The target surface covered here is a stretch of short beta strands and the loops around them, where nonpolar side chains lie among glycines, tyrosines and a few charged residues. It belongs to an acyltransferase from Pseudomonadota, and the sequence may be just one domain of the protein.

Target sequence: MNRFNPGYFTEDELRDFGIASVGVNVRVARNCTIIGLANISIGDNVRIDGYSTITASGEGFFKLGSYIHLGGHSTILATGGVVMDDFTCISHGVRIYTTSDDYSGEIITNP

The binder, an 89-residue minibinder, starts as: GKSYTLDLKDGKLSSGSKVVASRLVFSPLALIRSAAARGNRVEVEVDLIDADGDEVTLRVRFKDKDTLEVEVDGKKATAPADAPSVTLN

Modelled complex:
């Protein structure tokens, strides 16, 4: 998508929606699903491609540095916390799952 | 079954002498390592097409802050998180 058919949230929209901090030159595709906005921070020169799902609700967090590319169709379940250091590039279709608690069913069903 | 090697520095998956990756895989392991250092459980999954055209899923889990479990095509192996590579037989 491009400026004639805008497919990205503006930096101001991201801040207005409640992203904790947003730097400059940040492009987040509008067809992403993003939950837990107050727990997300984004540095400079970051691109998040389309159809990605990002969840940082509850005690979760998703902290992105600068010069970052998150490929499309990716899933970031950051309920256990996720940090992307500067110059991190995650490929298309990557799924990252985190949790901050023990797996509750282990004792009952562990093979 | 096939034997696979995951290079932990650059995220390249190979099988024997053939590179399996049909896509560039950048540093998802650096992201996993950072989250695991905070004591959280982290799992990364990537769907790939190998050199023979077969679908495979690469899974990488931190078993603890120092230990990775890698799974490809139903094969699992563990290695230190700072190892240069992991081989699955």

All structures and changes in binding described here are computer predictions, with nothing measured in the laboratory. Each mutant is made from the working design, the best so far, and compared with it. Substitutions are always in the binder.

The first mutant changes D to Q at position 47, in the binder's fourth strand. The starting design has no reliably predicted placement on the target, so the aspartate has no known partner. Computed binding goes down. The mutant is not reliably placed either, which leaves no contacts to explain the result.

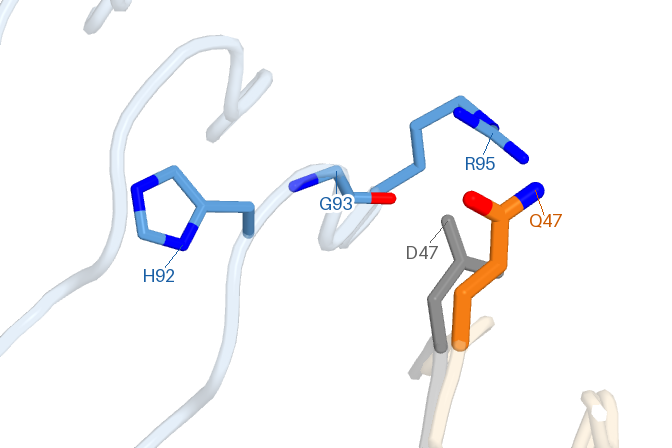
D to Q at position 47 near target H92, G93 and R95, with the old binder laid onto the new pose; the old side chain is gray, the new one orange and the target blue. These views use one predicted model apiece and draw its polar contacts as dashes; the text goes by what most predictions agree on, which may be fewer bonds.

In the same strand, the next mutant has V to S at position 44, another residue without established contacts. Again computed binding goes down, and the pose stays uncertain. Serine favors strands less than valine does and offers less nonpolar surface, either of which might matter.

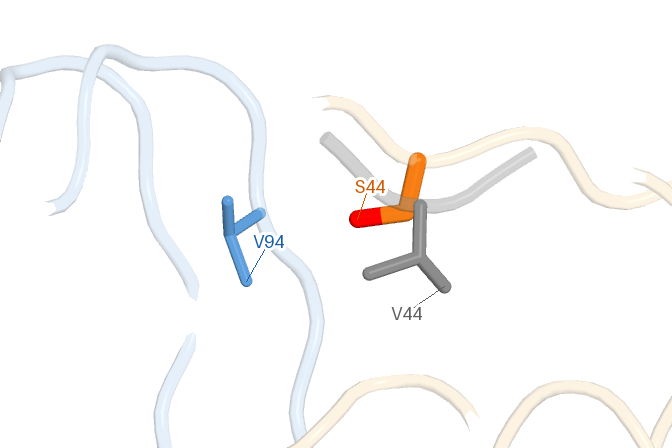
V to S at position 44 near target V94, with the old binder laid onto the new pose.

Two substitutions come next, A to W at position 35 in the helix and D to Y at position 47. Neither old residue has a known partner. With the pair, computed binding goes down. No dependable pose emerges, and the effects of the two aromatic rings cannot be separated.

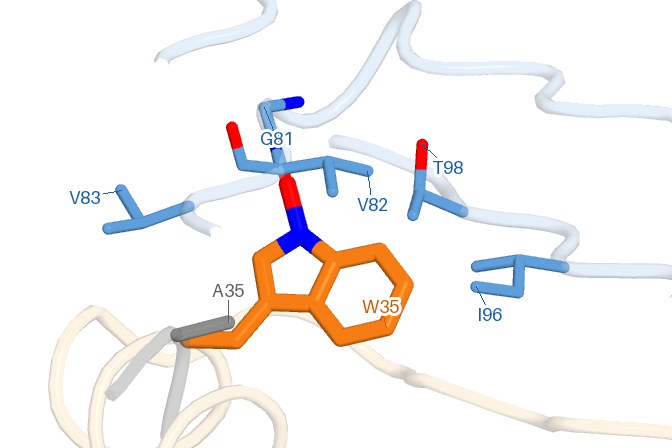
A to W at position 35, with target G81, V82, V83, I96 and T98.

Another mutant combines R to H at position 23, in the helix, with N to K at position 40, in the loop after it. These residues also lack assignable contacts. Computed binding goes up, and the binder takes a definite place on the target. Its H23 grazes target S91, while its K40 rests against target G80, forms a salt bridge with D102 and hydrogen-bonds through its backbone to Y103. A long, positive side chain plausibly suits this acidic target loop, although the gain belongs to the pair. Both substitutions enter the working design.

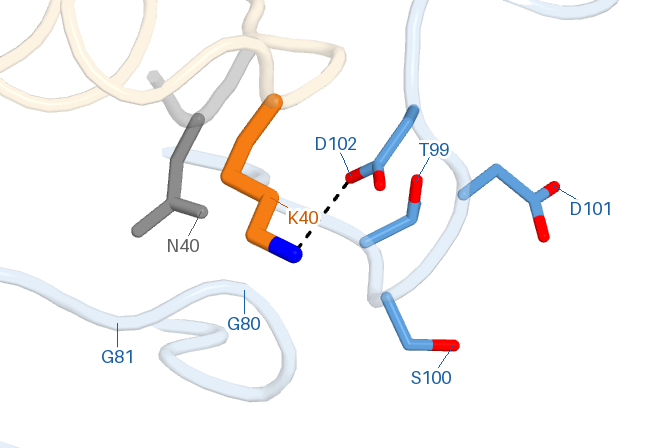
N to K at position 40, with target G80, G81 and T99 through D102.

Back in the fourth strand, a mutant carries E to K at position 45. The glutamate pairs backbone to backbone with target R95, lies against R95 and Y97, and makes a salt bridge with R95. Computed binding goes down sharply, and the pose becomes unreliable. The likely cause is charge reversal, which turns attraction to the arginine into repulsion.

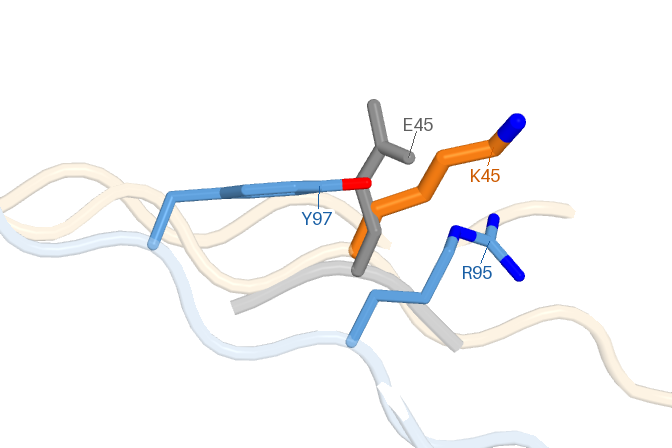
E to K at position 45 beside target R95 and Y97, with the mutant laid onto the earlier pose.

The fifth strand receives F to L at position 62 and D to S at position 64. The phenylalanine leans on target Y103 and hydrogen-bonds to it through its backbone, and the aspartate brushes the same tyrosine. Computed binding goes down. The mutant has no trustworthy placement; smaller side chains may support the tyrosine less well, but either substitution could be responsible.

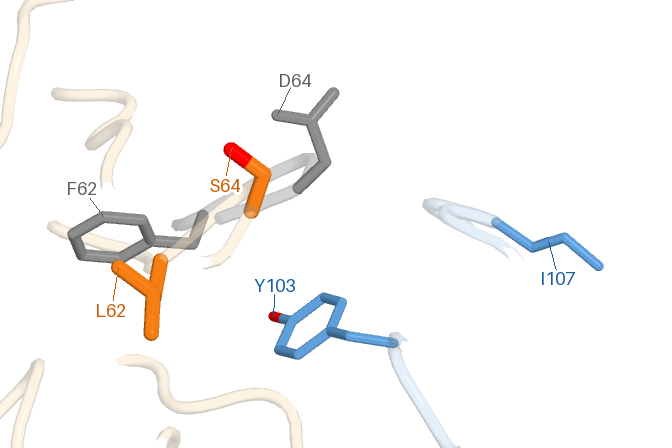
F to L at position 62 and D to S at position 64, with target Y103 and I107.

The following mutant joins G to S at position 39, in the loop, with D to R at position 47. The glycine makes a backbone-to-backbone hydrogen bond with target Y103, and the aspartate a salt bridge with target R95. Computed binding goes down a long way, and the pose is no longer dependable. Arginine may repel R95, and serine may strain a turn that suits glycine, but their shares are unknown.

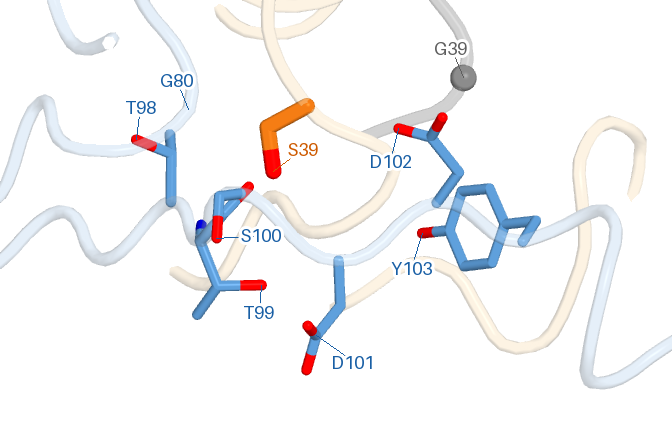
G to S at position 39 near target G80 and T98 through Y103, with the mutant laid onto the earlier pose.

A single substitution, G to Y at position 39, replaces the same glycine that bonds to the backbone of target Y103. Computed binding goes down here too, again without a reliable pose. Both replacements add a side chain, which suggests that this loop needs glycine's small size or backbone freedom.

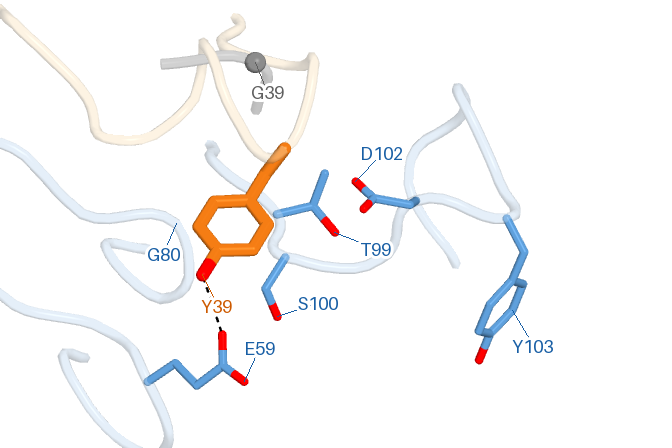
G to Y at position 39, with target E59, G80, T99, S100, D102 and Y103.

In the helix, the next mutant has L to E at position 24, where the leucine only skims target S91. Computed binding goes up by a large margin. The glutamate touches S91 just as lightly, so local contacts do not explain the gain. Elsewhere, binder D47 acquires a backbone-to-backbone hydrogen bond with target G93, hinting that the fourth strand sits better against the target. The working design keeps E24.

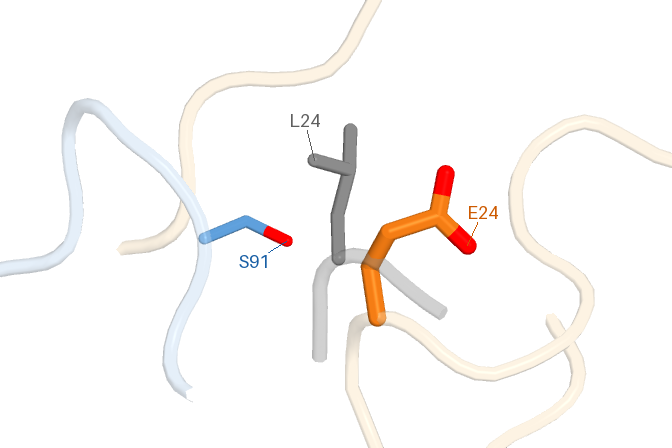
L to E at position 24, beside target S91.

Then comes E to I at position 43, in the fourth strand. This glutamate pairs with the backbone of target Y97 and lies against that residue. Computed binding goes down. Isoleucine preserves both contacts, but the bond between binder D47 and target G93 disappears. Its branched side chain may disturb the strand pairing farther along.

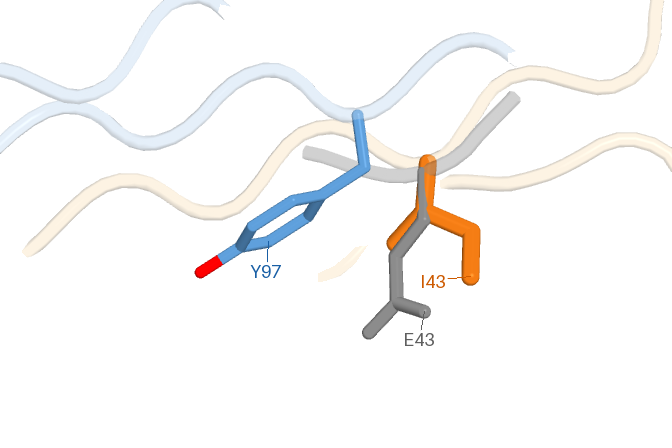
E to I at position 43, beside target Y97.

One mutant pairs K to N at position 40 with V to I at position 42. In the current pose the lysine contacts target G80, and the valine target T98. The pair sends computed binding down steeply. The asparagine hydrogen-bonds to the G80 backbone and the isoleucine still meets T98, but the binder shifts. Its P28 leaves target V94, its L31 leaves I96, and its R38 loses a hydrogen bond to G81. The new bond seems a poor trade for these helix contacts, whichever substitution causes the move.

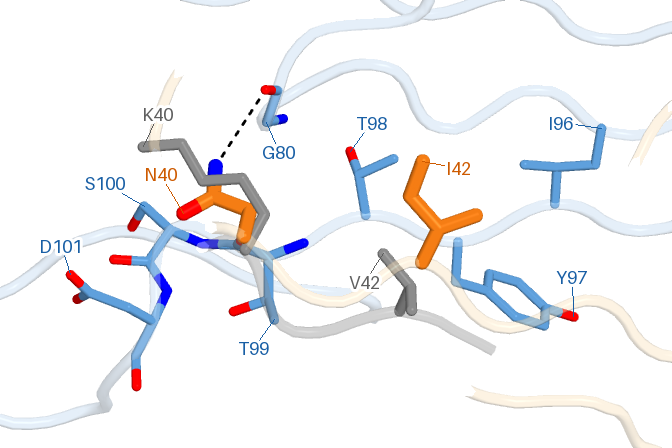
K to N at position 40 and V to I at position 42, with target G80 and I96 through D101.

The next pair preserves charge: R to K at position 38, at the end of the helix, and E to D at position 43. The arginine lies against target F61 and G81 and hydrogen-bonds to the backbones of G80 and G81; the glutamate contacts Y97 as before. Computed binding goes down heavily, and the placement becomes uncertain. Lysine lacks arginine's broad hydrogen-bonding tip, and aspartate is a poorer strand former than glutamate, so either could contribute.

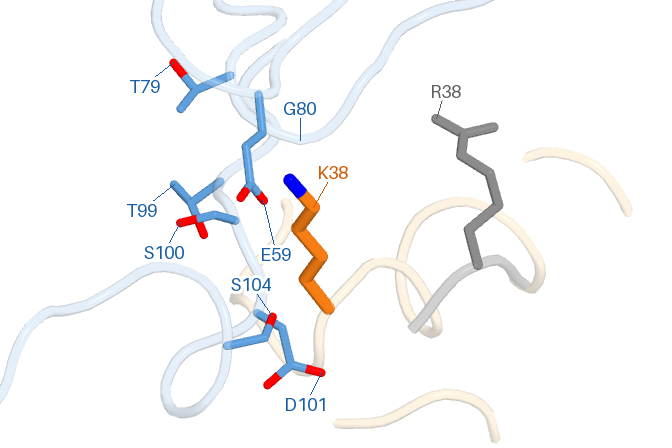
R to K at position 38 near target E59, T79, G80, T99, S100, D101 and S104, with the mutant laid onto the earlier pose.

Within the helix, a mutant has A to V at position 35, where alanine makes light contact with target G81 and T98. Computed binding goes down markedly. Valine sits more firmly against T98, but binder P28 loses target I90, and the hydrogen bonds from binder R38 to G81 and binder D47 to G93 vanish. In this sequence background, the extra bulk may nudge the helix out of place.

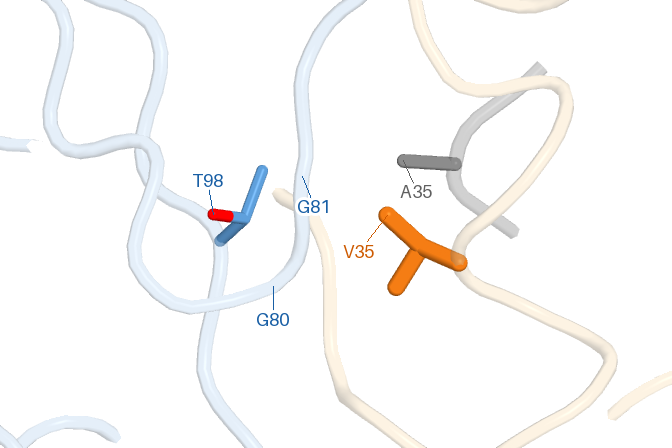
A to V at position 35, with target G80, G81 and T98.

With K to M at position 40, the lysine resting on target G80 gives way to an uncharged side chain of similar length. Computed binding goes down a great deal, and no reliable pose remains. Length alone appears insufficient, pointing to a role for positive charge near target D101 and D102.

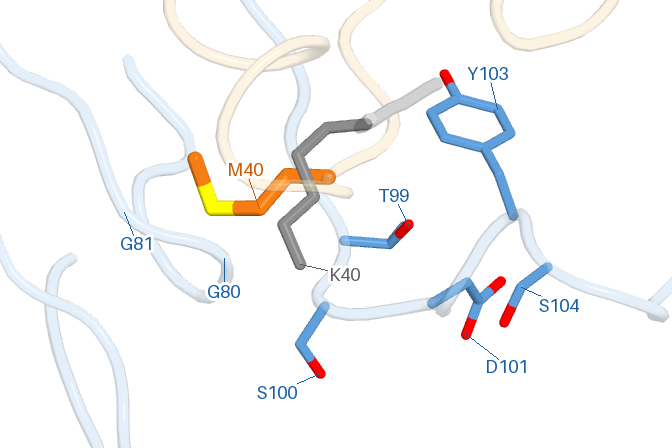
K to M at position 40, with target G80, G81, T99, S100, D101, Y103 and S104.

Another mutant carries R to K at position 41, in the loop, and E to S at position 45. The arginine's backbone bonds to that of target T99, while the glutamate holds R95 by backbone pairing and a salt bridge and also touches Y97. Computed binding goes down sharply. The binder shifts, with the lysine bonding to the backbone of target D101 and the serine keeping only the Y97 contact. Binder F26, V42 and D47 gain contacts with target I96, G80 and R95 respectively, but binder P28 leaves I90 and V94, and L31 leaves M84. Losing the acid at position 45 is a plausible cause, though it is not isolated here.

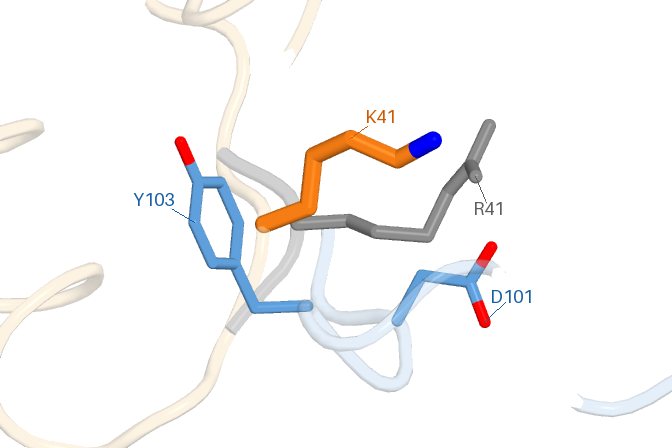
R to K at position 41 near target D101 and Y103, with the old binder laid onto the new pose.

In the helix again, H to R at position 23 accompanies A to V at position 35. The histidine now has no persistent target contact, and the alanine grazes target G81 and T98. This time computed binding goes up. Valine settles against T98 and the arginine finds no steady partner, while binder L31 loses target M84 and binder E43 stops resting against Y97. These contacts do not explain the gain. Since valine alone lowers computed binding, its effect apparently depends on position 23; arginine alone is untested in this background. Both substitutions are carried forward.

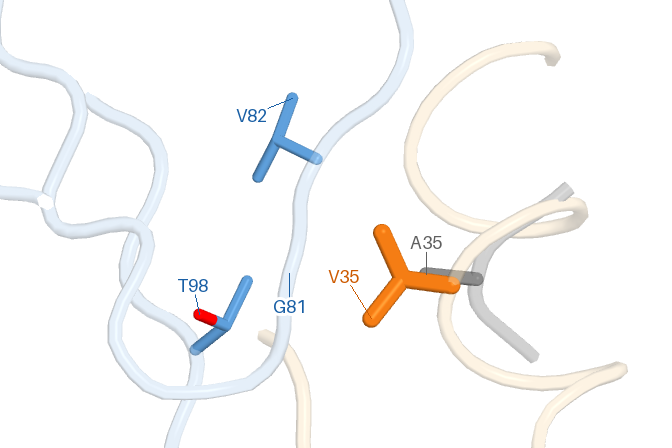
A to V at position 35, with target G81, V82 and T98.

The new working design now receives E to I at position 43, where the glutamate retains only its backbone pairing with target Y97. Computed binding goes down, and by a lot. Isoleucine keeps that pairing and adds close contact with Y97, yet binder D47 again loses its bond to target G93. The repeat suggests that pairing along the whole strand matters more than extra contact at one spot.

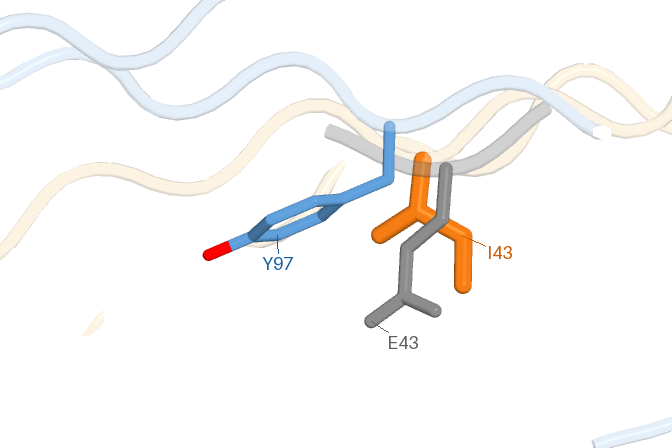
E to I at position 43, beside target Y97.

In the loop, a mutant has K to R at position 40. The lysine now touches target G80 and S100 and hydrogen-bonds through its backbone to Y103. Computed binding stays about level. Arginine keeps the G80 and S100 contacts and bonds to the S100 backbone instead of Y103, while binder E43 rests against target Y97 again. Either long, positive side chain seems acceptable, and the working design retains lysine.

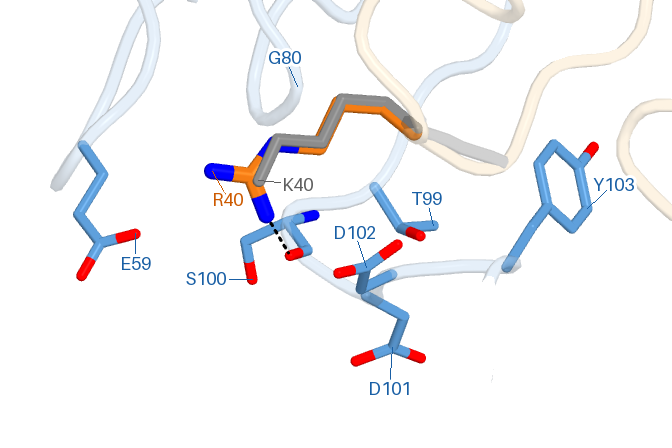
K to R at position 40, with target E59, G80 and T99 through Y103.

The best design overall is the one made by H to R at position 23 and A to V at position 35: GKSYTLDLKDGKLSSGSKVVASREVFSPLALIRSVAARGKRVEVEVDLIDADGDEVTLRVRFKDKDTLEVEVDGKKATAPADAPSVTLN

Because position 23 has returned to arginine, this design differs from the start only by E24, V35 and K40. Its computed binding is far higher, and its interface is predicted with confidence.

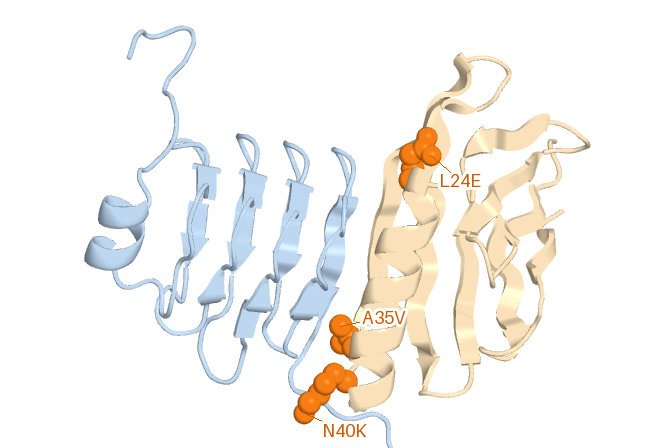
The final complex, with the target pale blue, the binder pale orange and the side chains that differ from the start as orange spheres.

For this target, the predictions favor a binder strand that pairs along the target's backbone, with binder E43, E45 and D47 bonding to Y97, R95 and G93. Acids at positions 45 and 47 complement target R95, and the intervening binder valines 42, 44 and 46 cover T98, I96 and V94. The helix supplies further nonpolar contact, with P28 on target I90 and V94, L31 on V82 and I96, and V35 on T98, although that valine is favored only alongside binder R23. Glutamate is strongly preferred to leucine at position 24, despite making little direct contact.

Around the binder's loop, the modelled interface uses R38 to reach the backbones of target G80 and G81, and R41 to pair with T99 and D101, while binder G39 and D64 meet target Y103. The predictions favor keeping glycine at position 39 and lysine or arginine at position 40. They argue against a positive charge facing target R95, an uncharged residue at position 40, isoleucine at position 43, and any local gain in contact that costs the strand pairing or unseats the helix.